Side-chain variants of a nanobody against a transcriptional regulator

The target was a transcriptional regulator, or possibly one domain of it: MLKIDAIAFFGSKTKLANVAGVRLASVAAWGELVPEGRAMRLQEASGGELQYDPKVYDEYRKAKRAGRLNNENHH

The starting binder was a nanobody (VHH): QVQLVESGGGLVQPGGSLRLSCVASGFTSRFASRLYMGWFRQAPGKEREGLSRISIGSSGSTSYSDSVKGRFTISRDNAKNTVYLQMNSLKPEDTAVYYCARGPLGTLDPSEWFYWGQGTQVTVSS

Structure prediction before any mutation:
Amino acid sequence: MLKIDAIAFFGSKTKLANVAGVRLASVAAWGELVPEGRAMRLQEASGGELQYDPKVYDEYRKAKRAGRLNNENHH
Amino acid sequence: QVQLVESGGGLVQPGGSLRLSCVASGFTSRFASRLYMGWFRQAPGKEREGLSRISIGSSGSTSYSDSVKGRFTISRDNAKNTVYLQMNSLKPEDTAVYYCARGPLGTLDPSEWFYWGQGTQVTVSS
């Protein structure tokens, strides 16, 4: 689940933070992906328009171990 | 691998015109119609400023900063994944590096934009 898509769906970083159950500062600290632990509640809150795909997070972790990505997602 | 590549920069005399292009690739989002493309610039010693933005979706809605309104026109060709900035009546004050960007909110605030091109130099000088 891309952070850019989640912001576009909910219409603001503040709305995304509220739905995800985090502070606004936590959203600012996120990398390209919504943290995996938040993705399922965002899928539900979006009526399924935002989708959680575990393979996206598996590939992110593989790329991080191989040194292709420098950013970490935060809760 | 999201990429934005600007082109069409160069040297031009005051009162002249340039057309910038930005080609987007590697976007796989199902929300592409909710996203925006924008043009920004940064002059030496200045903060990056937003110039114009366009929605990628069917509406094609546009917005301009007061500094370029009436002189610059943003447009798109979705078939080519390309956004343009037509710059007319150029002034020495328009000298800057020009950036293409992609973001979710369609503001002219640079902090709201997620993907950036490398930039293209525009120089307006006699």
């Amino acid at each position: 689940m891309l952070k850019i898509d989640a912001i576009a769906f909910f219409g603001s970083k503040t709305k995304l933070a509220n739905v995800a159950g985090v502070r606004l500062a936590s959203v600012a600290a996120w990398g390209e992906l919504v943290p995996e632990g938040r993705a399922m509640r965002l899928q539900e809150a979006s009526g399924g328009e935002l989708q959680y795909d575990p393979k996206v997070y598996d590939e992110y972790r593989k790329a991080k171990r191989a040194g292709r990505l420098n950013n970490e997602n935060h809760h | 691998q999201v990429q934005l590549v600007e082109s069409g920069g160069g040297l031009v005399q005051p009162g002249g015109s340039l057309r910038l292009s930005c080609v987007a690739s590697g976007f796989t989002s199902r929300f592409a119609s909710r996203l925006y493309m924008g043009w920004f610039r940064q002059a030496p010693g200045k903060e990056r400023e937003g110039l114009s933005r366009i929605s990628i979706g069917s509406s094609g809605s546009t917005s301009y900063s007061d500094s370029v309104k009436g002189r610059f026109t943003i447009s798109r060709d979705n078939a080519k994944n390309t956004v343009y900035l037509q710059m007319n009546s150029l002034k020495p004050e328009d000298t800057a590096v020009y950036y293409c960007a992609r973001g979710p909110l369609g503001t002219l605030d640079p902090s709201e934009w997620f993907y950036w091109g490398q930039g293209t130099q525009v120089t307006v000088s006699s």

The site comprised target residues Lys3, Ile4, Asp5, Ile7, Ala8, Phe9 and Lys13 in helices, and Leu2, Gly11, Ser12, Glu32, Glu49, Leu50 and Gln51 in loops. The binder's CDR1 loop lay around target Asp5, while its CDR3 loop covered target Ile4 and Ile7 and reached Lys13 and Glu32. Numbering runs sequentially along each chain and follows no antibody scheme.

All complexes were modelled, and all outcomes were predicted from them rather than measured. Each step applied one or more swaps to the best binder so far, called the parent, and was compared with it.

Step 1, R34F/S111L, was predicted to be very harmful. Binder Arg34 had rested on target Phe9, and binder Ser111 had grazed target Lys13. With both made hydrophobic, the nanobody could not be placed reliably on the target, and neither swap could be singled out.

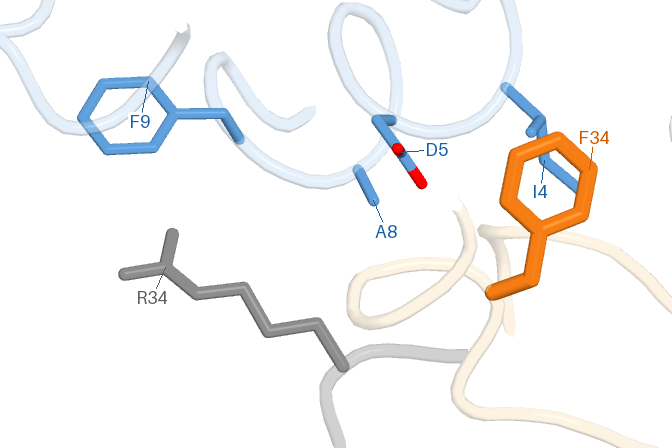
R34F overlaid on the parent's pose near target Ile4, Asp5, Ala8 and Phe9, with the old side chain gray, the new one orange and target residues blue. In every panel, a dashed line is a polar contact in that particular model; only those that persist from model to model count as bonds in the text.

Step 2, S29G/F114W, was also predicted to be strongly harmful. Glycine removed the hydroxyl of binder Ser29, which had hydrogen-bonded to target Asp5. Tryptophan enlarged a ring that had lain against target Lys3, Ile4 and Ile7. Either the lost bond or crowding might explain why no dependable complex emerged.

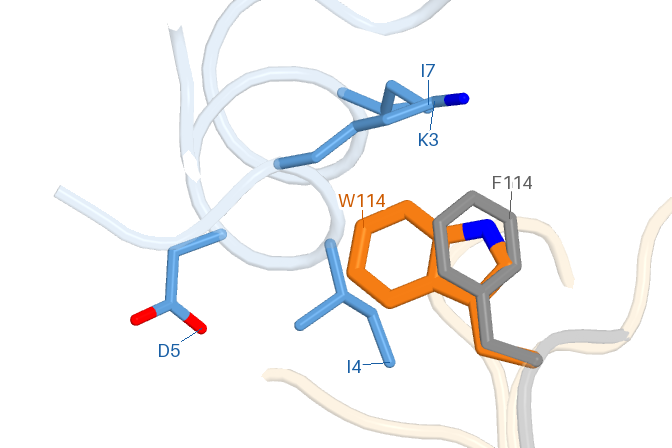
F114W overlaid on the parent's pose, with target Lys3, Ile4, Asp5 and Ile7.

In step 3, P104V alone was predicted to do great harm. Binder Pro104 had sat on the hydrophobic patch of target Ile4, Ile7 and Ala8, whereas the variant had no well-defined position. Valine is also nonpolar, so proline's ring shape or its restraint of the CDR3 backbone probably mattered.

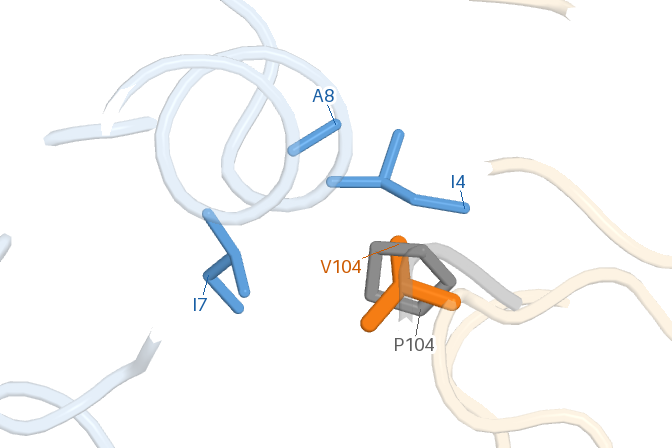
P104V beside target Ile4, Ile7 and Ala8.

Step 4 combined S29I/F31I/F114V and was predicted to be very harmful. It removed the serine that bonded to target Asp5, the binder Phe31 ring that met target Asp5, Phe9, Glu49 and Leu50, and the ring at binder position 114. The model was too uncertain to show new contacts or apportion blame.

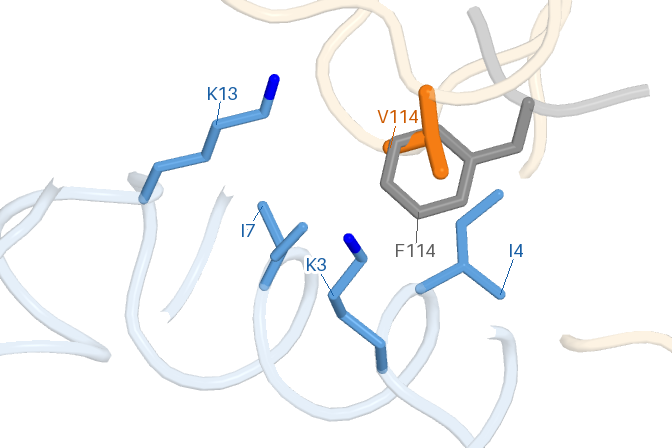
F114V beside target Lys3, Ile4, Ile7 and Lys13.

Step 5, F114E, was predicted to be helpful and gave the new parent. Binder Glu114 still lay against target Ile4 and Ile7, and it added salt bridges to target Lys3 and Lys13. Glutamate appeared to suit a hydrophobic patch edged by lysines, offering methylene groups to the patch and a negative charge to its rim. The backbone of binder Ser111 also gained a hydrogen bond to target Lys13, while binder Glu112 lost its bridge to that lysine and binder Arg34 eased off target Phe9.

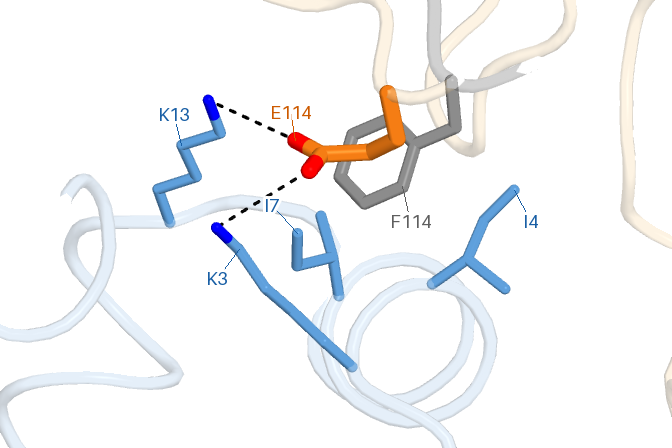
F114E beside target Lys3, Ile4, Ile7 and Lys13.

For step 6, R30Y/F31K, the predicted effect was harmful. In the parent, binder Arg30 had hydrogen-bonded to target Gln51 and the backbone of Glu49, and binder Phe31 had leaned on target Asp5, Glu49 and Leu50. Neither replacement held a consistent contact, suggesting that this stretch of CDR1 had lost its hold on the target loop.

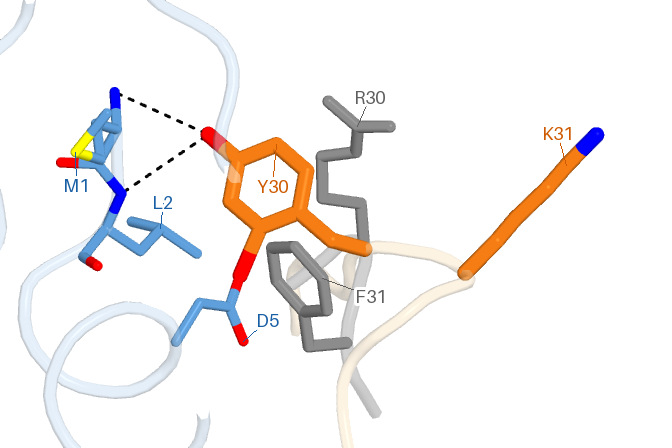
F31K and R30Y, with the parent overlaid on the new pose near target Met1, Leu2 and Asp5.

Step 7, F31L/G103S/E114F, was predicted to be severely harmful. It gave up the glutamate that bridged target Lys3 and Lys13, replaced the binder Phe31 ring, and added a side chain at binder Gly103, close to target Ile4. No reliable arrangement was found. The starting design had accommodated Phe114, so that reversal was unlikely to be the whole cause.

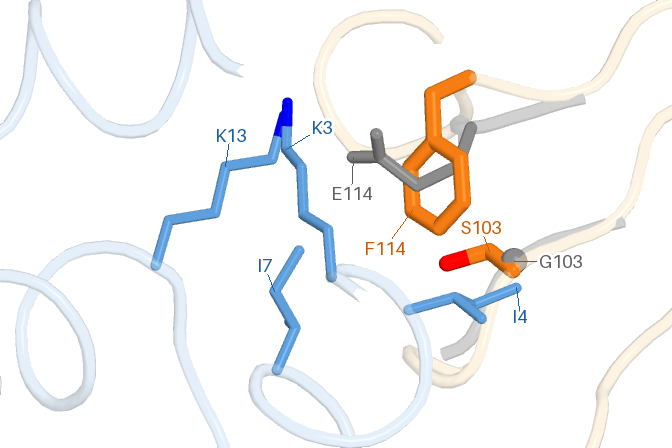
E114F and G103S overlaid on the parent's pose, with target Lys3, Ile4, Ile7 and Lys13.

In step 8, G106D/T107S/E112D was predicted to be helpful, and all three swaps were carried forward. Binder positions 106 and 107 had no lasting target contact before or after, and position 112 only brushed target Lys13 in either form. Binder Glu114 gained packing against target Lys3, but the contacts did not clearly explain the benefit.

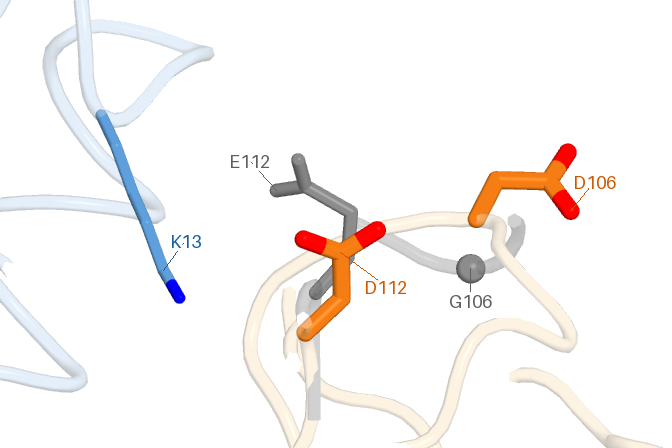
E112D and G106D, with target Lys13.

Step 9, G103V/P104Q/E114K, was predicted to be very harmful. It added bulk beside target Ile4, removed the proline from the hydrophobic patch, and put a positive charge where glutamate had paired with target Lys3 and Lys13. The variant could not be positioned with confidence. Charge repulsion was plausible, although step 3 suggested that losing the proline could suffice.

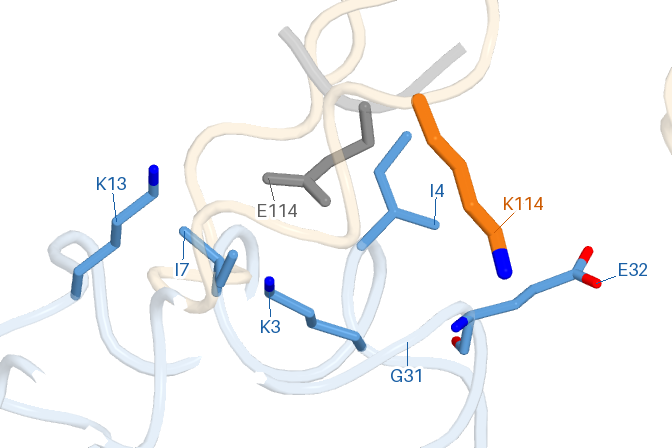
E114K overlaid on the parent's pose, with target Lys3, Ile4, Ile7, Lys13, Gly31 and Glu32.

Step 10, R102M, was predicted to be harmless but no improvement, so the parent stayed. Both side chains only skimmed target Ile4, consistent with a peripheral role. The backbone of binder Arg30 gained a hydrogen bond to target Asp5, and binder Glu114 lost its packing against target Lys3.

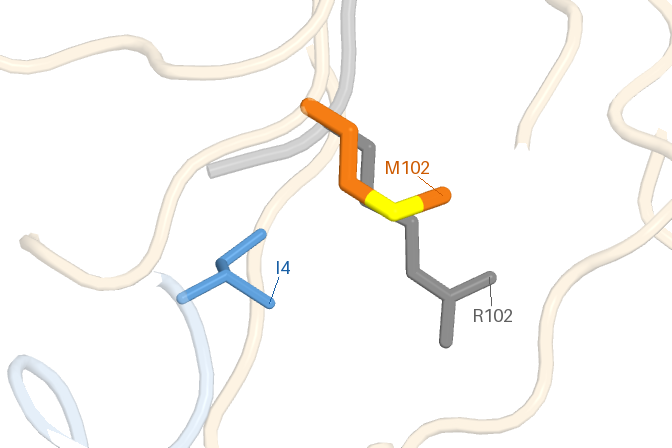
R102M beside target Ile4.

In step 11, F31N was predicted to be harmless, about level with the parent, and was not retained. Phenylalanine had contacted target Asp5, Phe9, Glu49 and Leu50, whereas asparagine scarcely reached Asp5. Binder Glu114 again lost packing against target Lys3. A new salt bridge from binder Arg34 to target Glu49 may have compensated, but the ring was evidently dispensable in this parent.

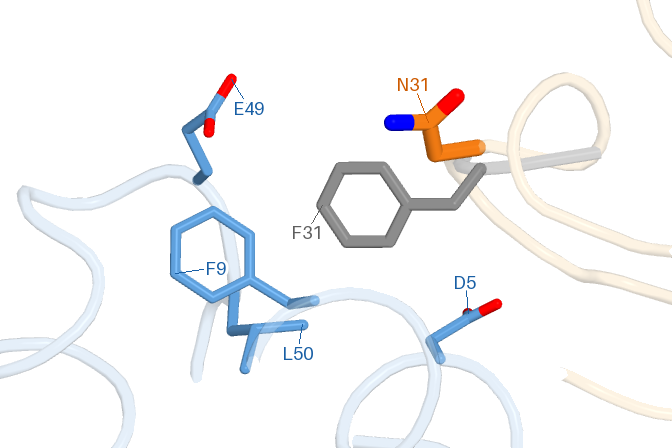
F31N beside target Asp5, Phe9, Glu49 and Leu50.

Step 12, L35H/S107T, was predicted to be helpful, and this variant became the parent. Binder His35 kept leucine's contact with target Ile4 and added a hydrogen bond to target Asp5, as a ring bearing polar nitrogens can. The restored binder Thr107 made no steady contact, so histidine was the likelier contributor, though it was not tested alone. The salt bridge to target Lys13 passed from binder Glu114 to Asp112.

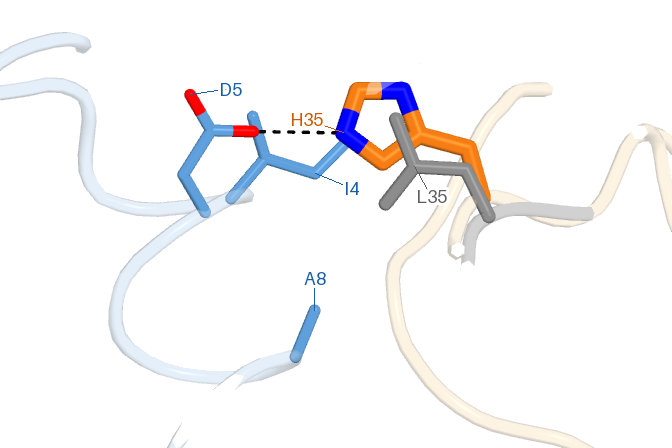
L35H beside target Ile4, Asp5 and Ala8.

For step 13, R30Q/H35M, the predicted effect was strongly harmful. Binder Met35 still touched target Ile4 but lacked the hydrogen bond to Asp5. Binder position 30 traded its bond to target Gln51 for one to the Glu49 backbone. The binder backbone at 30 and 31 gained bonds to target Asp5, and binder Glu114 regained target Ile7 and took the Lys13 bridge back from binder Asp112. These gains apparently could not make up for losing histidine, arginine or both.

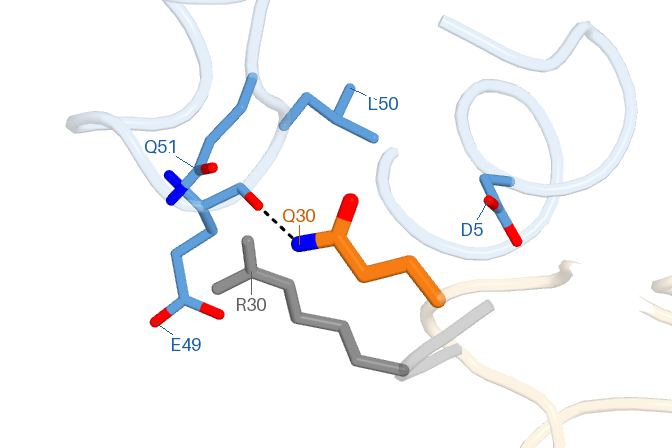
R30Q beside target Asp5, Glu49, Leu50 and Gln51.

Step 14, Y115N, was predicted to be very harmful. Binder Tyr115 had lain against target Ile4 and Glu32 and hydrogen-bonded to the latter, while the shorter asparagine only grazed Ile4. Binder Arg102 settled onto target Ile4, and binder Glu114 shifted its contacts as in step 13. Neither seemed able to substitute for the tyrosine's broad ring and far-reaching hydroxyl.

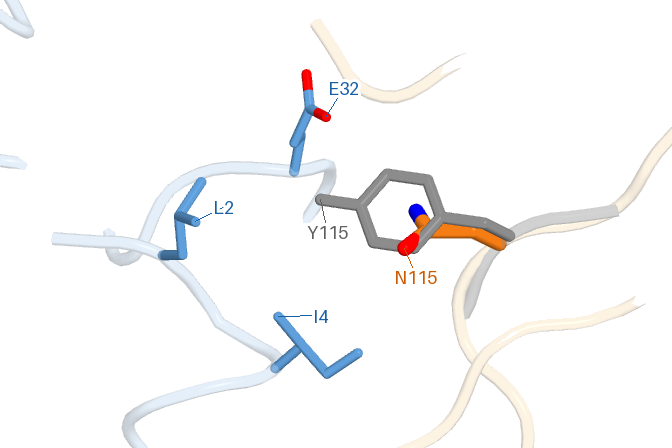
Y115N beside target Leu2, Ile4 and Glu32.

In step 15, R34W/H35L/Y115H was predicted to do great harm. Binder Trp34 pressed against target Ala8 and Phe9, which arginine had hardly reached, and binder Leu35 and His115 both stayed on target Ile4. However, the hydrogen bonds from these positions to target Asp5 and Glu32 disappeared, and the bridge to target Lys13 moved from binder Asp112 to Glu114. The lost bonds were a plausible cause, although the tryptophan could have contributed.

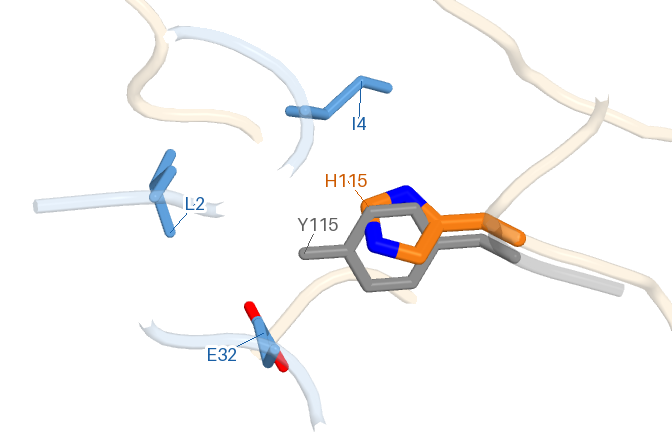
Y115H beside target Leu2, Ile4 and Glu32.

Step 16, R34K, was predicted to be harmless, with no clear gain, and the parent was kept. Arginine had lightly touched target Ala8 and Phe9, and lysine preserved the charge and a faint contact with Ala8. Binder Arg30 gained a salt bridge to target Glu49 without evident benefit.

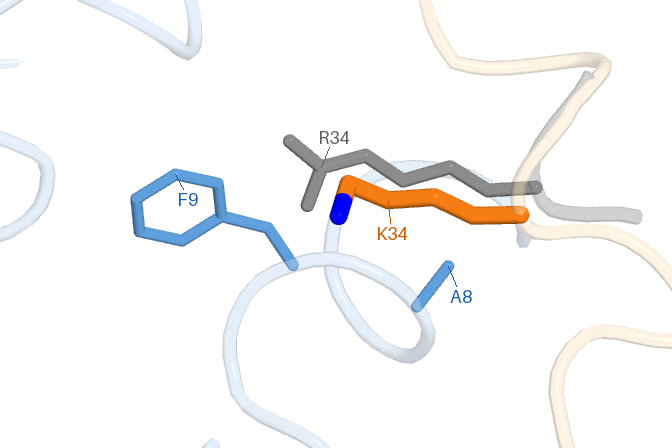
R34K beside target Ala8 and Phe9.

The best design overall came from step 12 and differed from the start by L35H/G106D/E112D/F114E. It was predicted to be far better than the start, and its interface was modelled with confidence.

Its sequence was: QVQLVESGGGLVQPGGSLRLSCVASGFTSRFASRHYMGWFRQAPGKEREGLSRISIGSSGSTSYSDSVKGRFTISRDNAKNTVYLQMNSLKPEDTAVYYCARGPLDTLDPSDWEYWGQGTQVTVSS

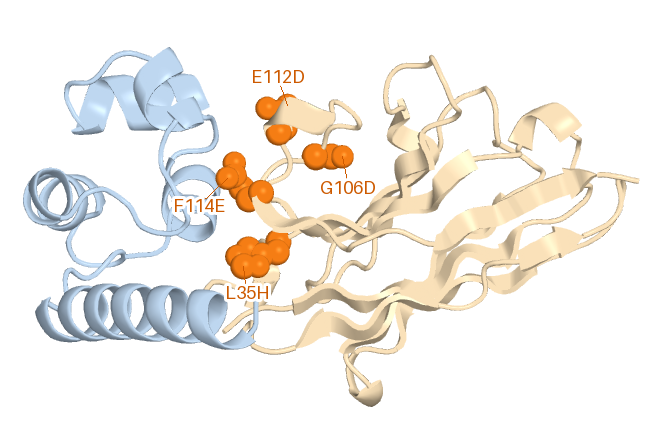
The whole final complex, with the target pale blue, the binder pale orange and the side chains that differ from the start as orange spheres.

Taken together, the predictions favored a binder that covered the hydrophobic patch of target Ile4, Ile7 and Ala8 while pairing with the charged residues around it. In CDR3, single swaps supported proline at 104 on the patch, glutamate at 114 near the target lysines, and tyrosine at 115 spanning target Ile4 and Glu32. Binder Leu105 against target Ile7 and an acidic residue at binder 112 facing target Lys13 completed that surface, though neither was tested alone. In CDR1, the favored design used Ser29 and His35 to hydrogen-bond to target Asp5, and Arg30 to reach target Gln51, with support coming only from combined swaps.

Binder positions 31, 34 and 102 had some latitude, accepting asparagine, lysine and methionine respectively. The predictions argued against replacing binder Pro104 or shortening Tyr115. They also disfavored combinations that enlarged binder Gly103, removed the negative charge at 114, or kept nonpolar contact while giving up side-chain hydrogen bonds to target Asp5 and Glu32.